# Side-chain swaps at a minibinder interface with PhnH

The binder covered a surface of PhnH, a phosphonate C-P lyase system protein from Roseobacteraceae, where a largely nonpolar helical patch lay among acidic residues, arginines and proline-containing loops. The structures and binding effects described here are plausible, but all were predicted, not measured.

Target sequence: MRDEINPLGPDPFETQALGRAALTALAYPGRVIGCDAALAGLLRTFVPTGTRLHLDPAFEAAGVAGPDGARPVGPERATVAAAPAARAAIILPALPRGTLLHPEEGALLIVMVAGLAEAEGGPRYRVSRGAAGGRTRDLSVTGLPDGFVAARAAATADYPLGVDILLVDETTGRLAGLPRHVRLAHGEE

Starting 66-residue minibinder: SNEQFEFWLESLKRYRRFELNRDLGLGPPEDDPDLAPLADPDDDIPPAAFERFVDLFNDQFEKEFL

Here is the predicted structure of the unmutated complex.
Amino acid sequence: MRDEINPLGPDPFETQALGRAALTALAYPGRVIGCDAALAGLLRTFVPTGTRLHLDPAFEAAGVAGPDGARPVGPERATVAAAPAARAAIILPALPRGTLLHPEEGALLIVMVAGLAEAEGGPRYRVSRGAAGGRTRDLSVTGLPDGFVAARAAATADYPLGVDILLVDETTGRLAGLPRHVRLAHGEE
Amino acid sequence: SNEQFEFWLESLKRYRRFELNRDLGLGPPEDDPDLAPLADPDDDIPPAAFERFVDLFNDQFEKEFL
Repeated sequence: MRDEINPLGPDPFETQALGRAALTALAYPGRVIGCDAALAGLLRTFVPTGTRLHLDPAFEAAGVAGPDGARPVGPERATVAAAPAARAAIILPALPRGTLLHPEEGALLIVMVAGLAEAEGGPRYRVSRGAAGGRTRDLSVTGLPDGFVAARAAATADYPLGVDILLVDETTGRLAGLPRHVRLAHGEE
Repeated sequence: SNEQFEFWLESLKRYRRFELNRDLGLGPPEDDPDLAPLADPDDDIPPAAFERFVDLFNDQFEKEFL
């Protein structure tokens, strides 16, 4: 969060770049998308005025504030939520998953992680799409707690209900997506 | 305006609906014939088709906000 641009609202070039990167990350789950994302930029992009935002208290303690006009809420009412990786397994069960008529109303959860890589560089996870034996990718993520895989599995168990997750590498600003339709498992070591 | 601020959240929701429709065997969200071949829910969207899908968002965004 090194620069702020606020002449009349968020910088449209910033939000275009971050919006494209986030959509790409969700479209190609398991890939690490090159980007210079910071939490504040993603919040400016996805939390417009009037949007229900749950910002984990650890971020507030660190001096991070939601965008002007965001509606601070508890996790159960969030359209967008953000949490540090250590808190992600705790917050996931509380997030809205949408309804059968409106599954798109499930939350977007932004998780700040210590590292992302497509091959080496941390604990490995397997990201797969479709039935057993579908497309599979390995993703290395540093900083996720024990229980994250299980908590996410529970949050996505009743497809098409679910939560979509955007992982943000807090060091590099790169992104990886875990949309509700993929399976996530611990990878082999 | 609030329309600029809402654009990317709404684009995310539109993409969610597109992917959900693919998983459910339904047609593309805008009746675009170039997107119709993407009905295989067991595979990722091909890169060229994703670029076309994203171009619809970017063209609208650039016309209205840039």

Each candidate carried one or more swaps in the binder and was compared with the running best, from which it was made. Swaps were carried forward only where stated.

## The first helix and the target's acidic patch

Arg16Gln replaced an arginine that formed a salt bridge with target Asp164 and hydrogen bonds to the target backbone at Glu104, Gly106 and Ala107. It yielded a binder predicted to be about equivalent to the running best. Gln16 hydrogen-bonded to Asp164, and relief of repulsion from target Arg180 may have offset the lost contacts.

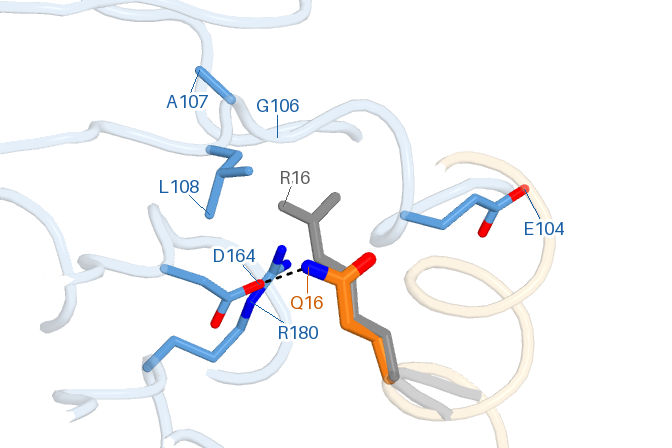
Arg16Gln, with the old side chain gray, the new one orange, and target residues including Glu104, Asp164 and Arg180 blue. Each close-up shows one of several predicted models, with close polar atoms joined by dashes; the text goes by what most predictions agree on, which may be fewer bonds.

Leu20Arg and Asp43Pro changed a leucine resting on target Tyr159 and Pro160 and an aspartate paired with target Arg135. The running best remained the better predicted binder. The candidate could not be placed reliably; losing either the nonpolar contact or the salt bridge could have been responsible.

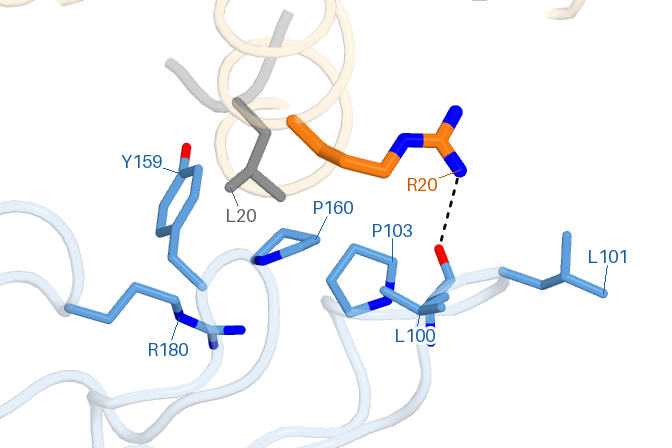
Leu20Arg near target Pro103, Tyr159 and Pro160.

Arg16Lys and Asn58Tyr altered the partner of target Asp164 and an asparagine lying against target Arg20. The computed outcome was a large loss. No dependable geometry emerged. Since glutamine had been tolerated at position 16, the bulky tyrosine was a reasonable suspect, though neither swap was isolated.

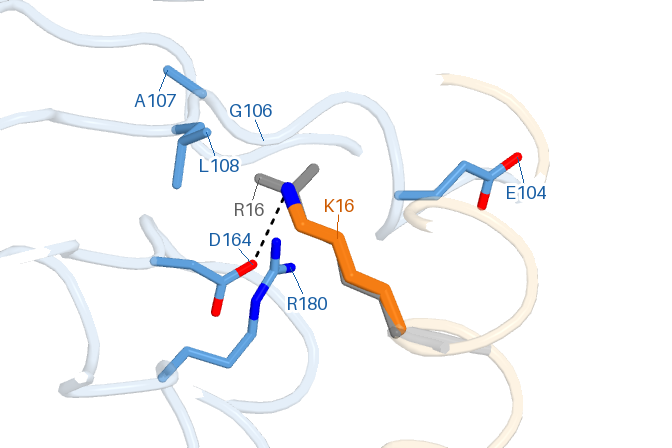
Arg16Lys near target Glu104, Asp164 and Arg180.

## The binder's loop and helical faces

Glu6Ile, Asp43Gln and Asp44Phe replaced a glutamate touching target Pro48 and aspartates paired with target Arg135; Asp44 also met target Arg137 and Tyr28. Together they strongly disfavored predicted binding. The new contacts were uncertain, but removing negative charge beside the arginines was a plausible cost.

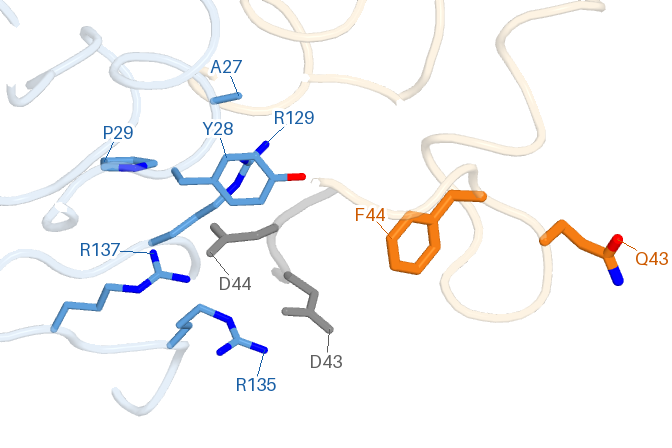
Asp44Phe and Asp43Gln, overlaid on the running best's pose, near target Tyr28, Arg135 and Arg137.

Asn2His and Val54Glu changed an asparagine with no lasting target contact and a valine against target Arg20. Under this variant, the modelled interaction was disfavored. Without a trustworthy placement, the contacts offered no explanation.

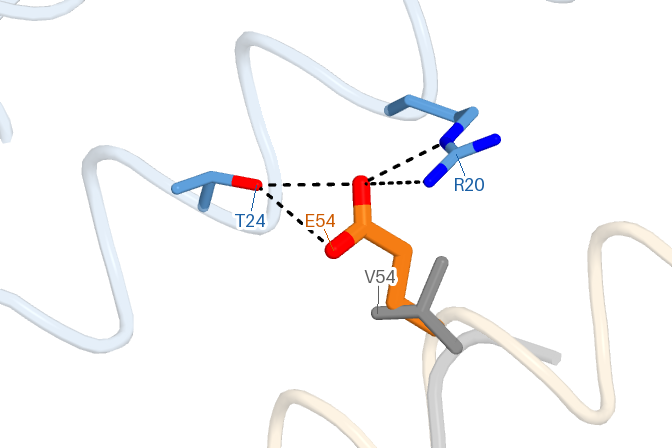
Val54Glu near target Arg20 and Thr24.

Glu6Trp, Leu12Ile and Phe50Arg altered residues that touched, respectively, target Pro48; Leu23 and Leu108; and Leu23, Thr24, Ala27 and Tyr28. The predicted complex was much weaker. Its arrangement was unresolved. Arginine probably suited the largely nonpolar patch under Phe50 poorly, although the other swaps may have contributed.

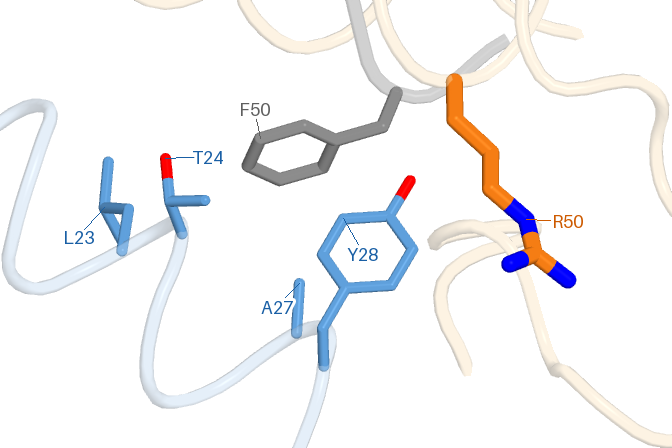
Phe50Arg, overlaid on the running best's pose, near target Leu23, Thr24, Ala27 and Tyr28.

## The first helix and the target's nonpolar patch

Phe5Val replaced a ring lying on target Gly9, Pro10 and Pro48. It yielded a tighter predicted binder and was carried forward. Val5 touched target Pro10 and the stretch from Arg44 to Pro48, while binder Asn2 gained hydrogen bonds to target Thr49. The smaller side chain apparently let the helix settle closer.

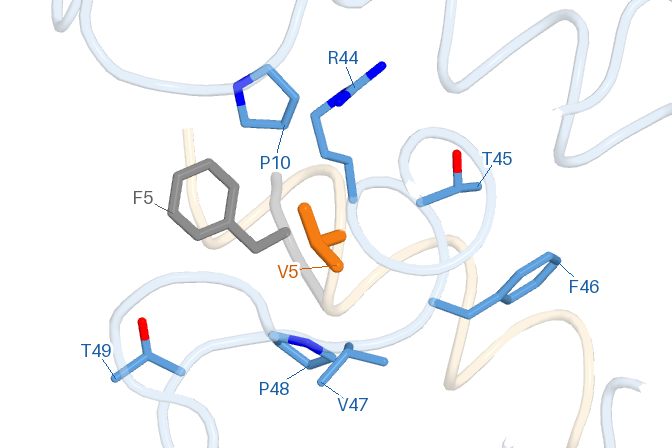
Phe5Val near target Pro10 and Arg44 through Thr49.

Val5Ala trimmed that valine, alongside Leu20Ile, at a contact with target Pro103, Tyr159 and Pro160, and Phe57Ile, at a site without a steady partner. The running best was outperformed in the prediction, and all three were kept. Ala5 touched only target Pro48, Ile20 retained the leucine's partners, and Ile57 grazed target Leu23. Binder Tyr15 and Glu51 gained hydrogen bonds to target Leu26 and Tyr28, respectively, suggesting a reseating attributable to no single swap.

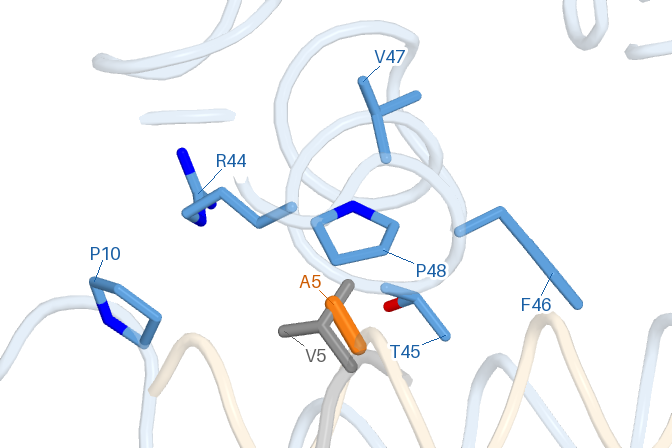
Val5Ala near target Pro10, Phe46 and Pro48.

Trp8Phe replaced an indole that hydrogen-bonded to target Thr15 and nestled among target Gln16, Gly19, Arg20, Leu23, Thr45 and Phe46. The computed outcome was a loss. Phe8 kept most of the packing but lost Arg20 and the hydrogen bonds, so the indole's size and NH donor probably both mattered.

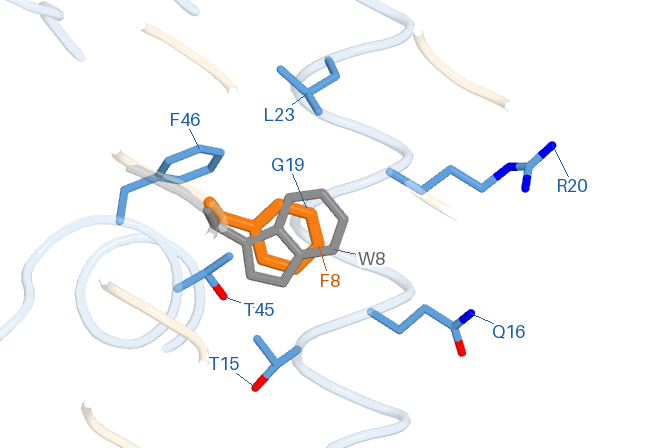
Trp8Phe among target Thr15, Gly19, Leu23 and Phe46.

Tyr15Phe and Pro47Glu changed a tyrosine hydrogen-bonded to the backbone of target Leu26 and a proline against target Tyr28. The pair favored predicted binding and was carried forward. Phe15 lay across target Leu23, Leu26 and Ala27, Glu47 still touched Tyr28, and binder Glu19 gained a hydrogen bond to target His181. Better nonpolar packing or added negative charge near the target's arginines could have helped.

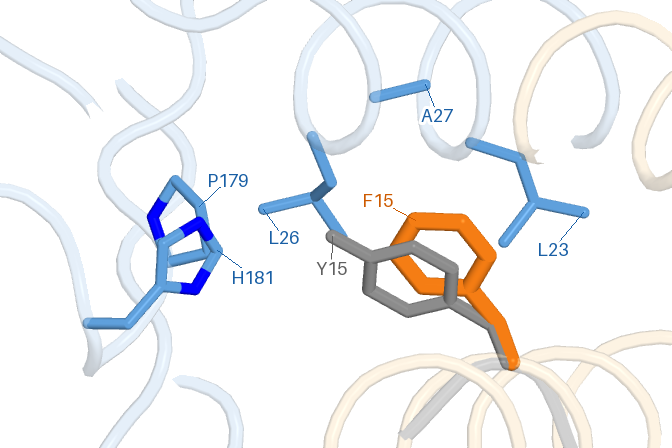
Tyr15Phe near target Leu23, Leu26, Ala27 and His181.

Asn2Thr, Phe15Ile and Glu62Gly altered the hydrogen-bond partner of target Thr49, that same phenyl ring, and a glutamate hydrogen-bonded to target Gln16. Under this variant, the modelled interaction was disfavored. Thr2 preserved the bonds to Thr49, but Ile15 reached only target Leu23 and Gly62 scarcely met Gln16, making the latter two the likelier causes.

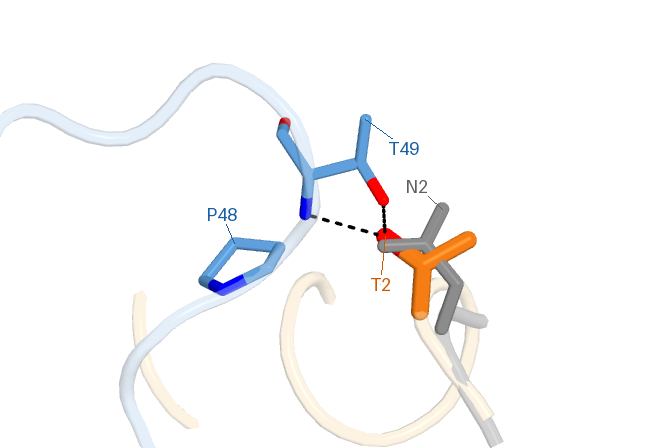
Asn2Thr near target Pro48 and Thr49.

Trp8Asn removed the indole held among target Thr15, Leu23 and Phe46. The predicted complex was weaker. Asn8 hydrogen-bonded to the backbone of target Thr45 and touched Phe46, but seemed too short to span the pocket.

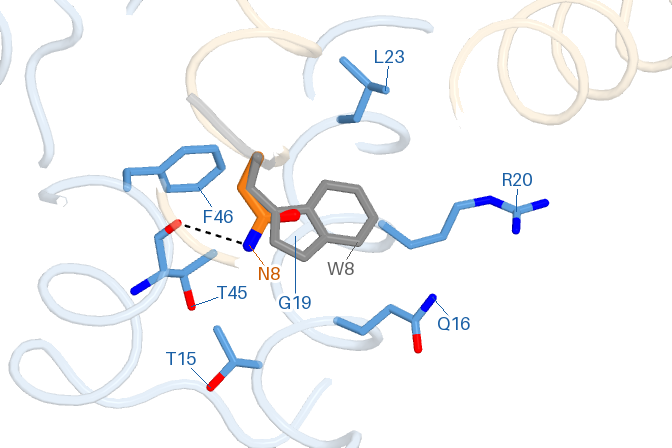
Trp8Asn among target Thr15, Leu23, Thr45 and Phe46.

## The third helix and its preceding loop

Val54Glu, now alone, replaced a valine that by then rested on target Leu23. It yielded a binder predicted to be roughly equivalent to the running best. Glu54 formed a salt bridge with target Arg20, perhaps offset by binder Phe15 losing target Leu23 and Leu26. The earlier loss with Asn2His may thus have reflected the histidine or the different background.

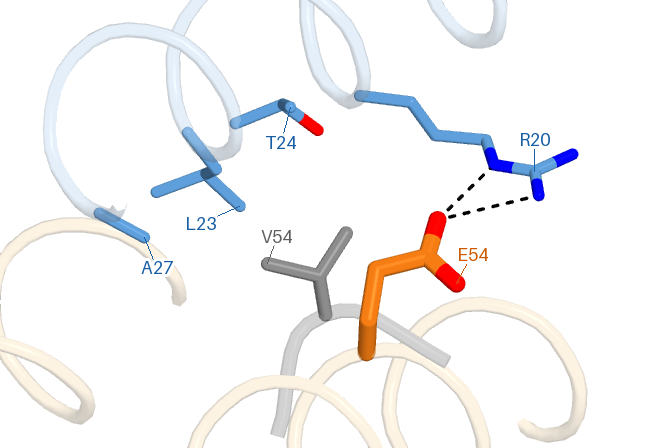
Val54Glu near target Arg20, Leu23 and Ala27.

Ile45Asp changed a loop residue that no longer had a steady target contact. The running best was outperformed in the prediction, and the swap was kept. Asp45 only brushed target Arg135, but binder Glu47 gained a salt bridge with target Arg137. The benefit may have come from general attraction to this basic patch or a shift of the loop.

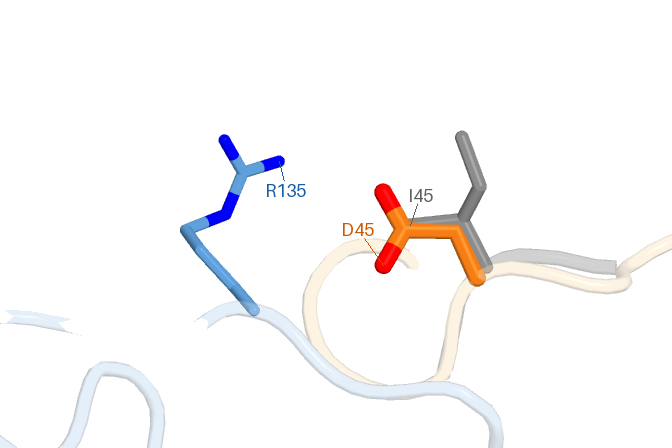
Ile45Asp near target Arg135.

Ile57Val and Glu62Asp shortened side chains that met target Leu23 and Gln16, respectively. The computed outcome was essentially a wash. Val57 made only marginal contact with Leu23, while Asp62 kept the hydrogen bond to Gln16, suggesting some latitude in length.

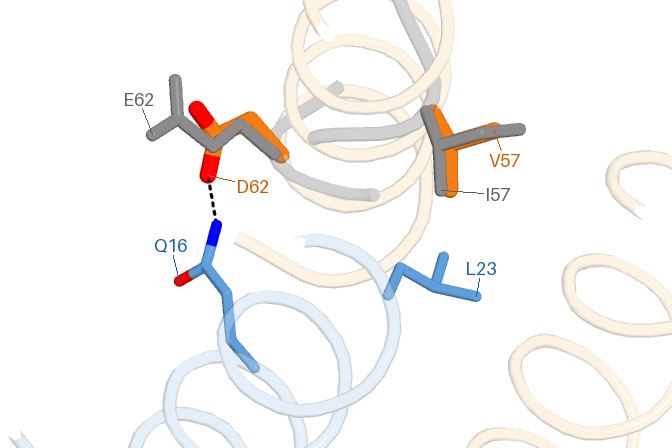
Glu62Asp and Ile57Val near target Gln16 and Leu23.

## The flanks of the interface

Ala5Tyr and Phe61Gln replaced an alanine against target Pro48 and a ring against target Pro12 and Gln16. The pair strongly disfavored predicted binding. Tyr5 lay on target Gly9 and Pro10, as the original phenylalanine had, and binder Asn2 lost its bonds to target Thr49. Gln61 hydrogen-bonded to Gln16 but gave up Pro12. Renewed bulk at position 5 and lost packing at 61 may both have contributed.

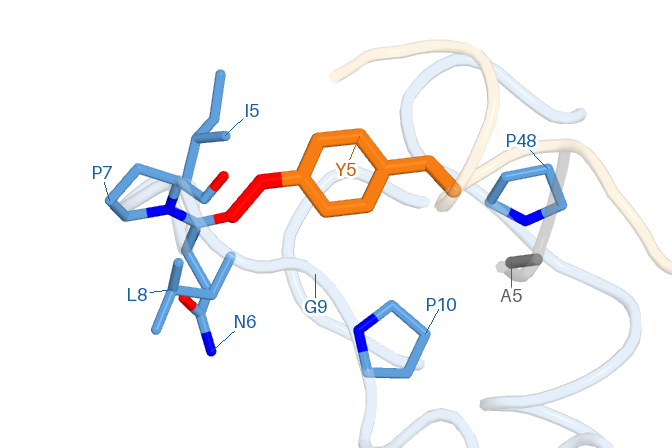
Ala5Tyr near target Gly9, Pro10 and Pro48.

Arg16Ser removed the arginine paired with target Asp164 and bonded to the target backbone around Glu104. Under this variant, the modelled interaction was largely unaffected. Ser16 touched Glu104 and hydrogen-bonded to target Arg180, so exchanging a repulsion for a polar contact may have balanced the losses.

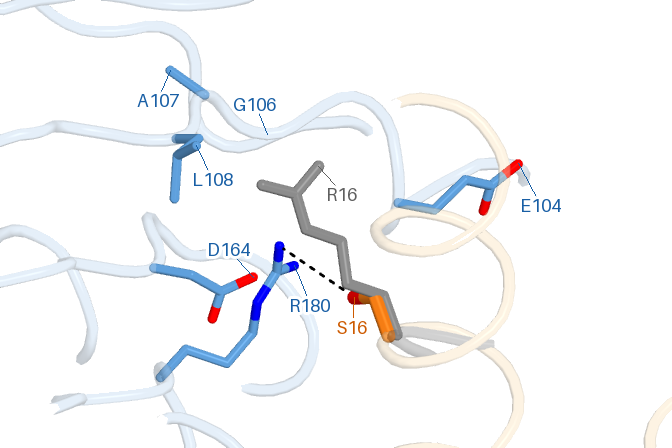
Arg16Ser near target Glu104, Asp164 and Arg180.

## The whole interface

The best design overall differed from the start by Phe5Ala, Tyr15Phe, Leu20Ile, Ile45Asp, Pro47Glu and Phe57Ile. It was predicted to bind far better, with a confidently modelled interface.

Its sequence: SNEQAEFWLESLKRFRRFEINRDLGLGPPEDDPDLAPLADPDDDDPEAAFERFVDLINDQFEKEFL

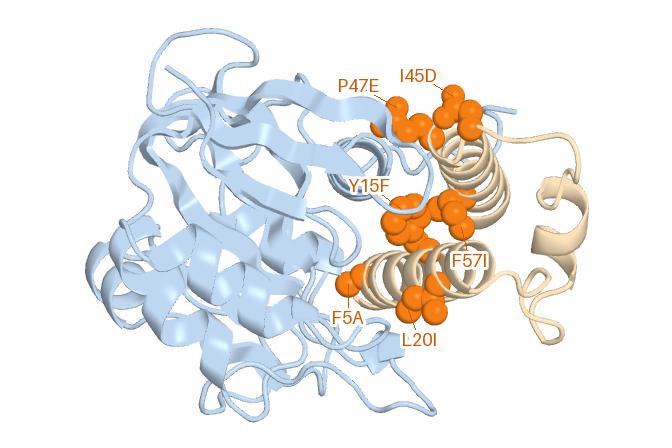
The final complex, with the target pale blue, the binder pale orange and side chains differing from the start as orange spheres.

The predictions favored a first helix with a small residue at position 5, tryptophan at 8 between target Thr15 and Phe46, and a hydrogen-bonding side chain at 2 for target Thr49. Swaps made in combination also supported phenylalanine at 15 over target Leu23 and Ala27, an aliphatic residue at 20 beside target Pro160, and retention of the binder's Phe50 and Phe61. Acidic residues around binder positions 43 to 47 appeared to suit target Arg135 and Arg137.

Position 16, despite its extensive contacts, accepted glutamine or serine, and a salt bridge from position 54 brought no net predicted gain. The predictions argued against shrinking binder Trp8 or placing a ring at 5 and, less directly, against arginine at 20 or 50, tyrosine at 58, and stripping the loop of its acidic residues.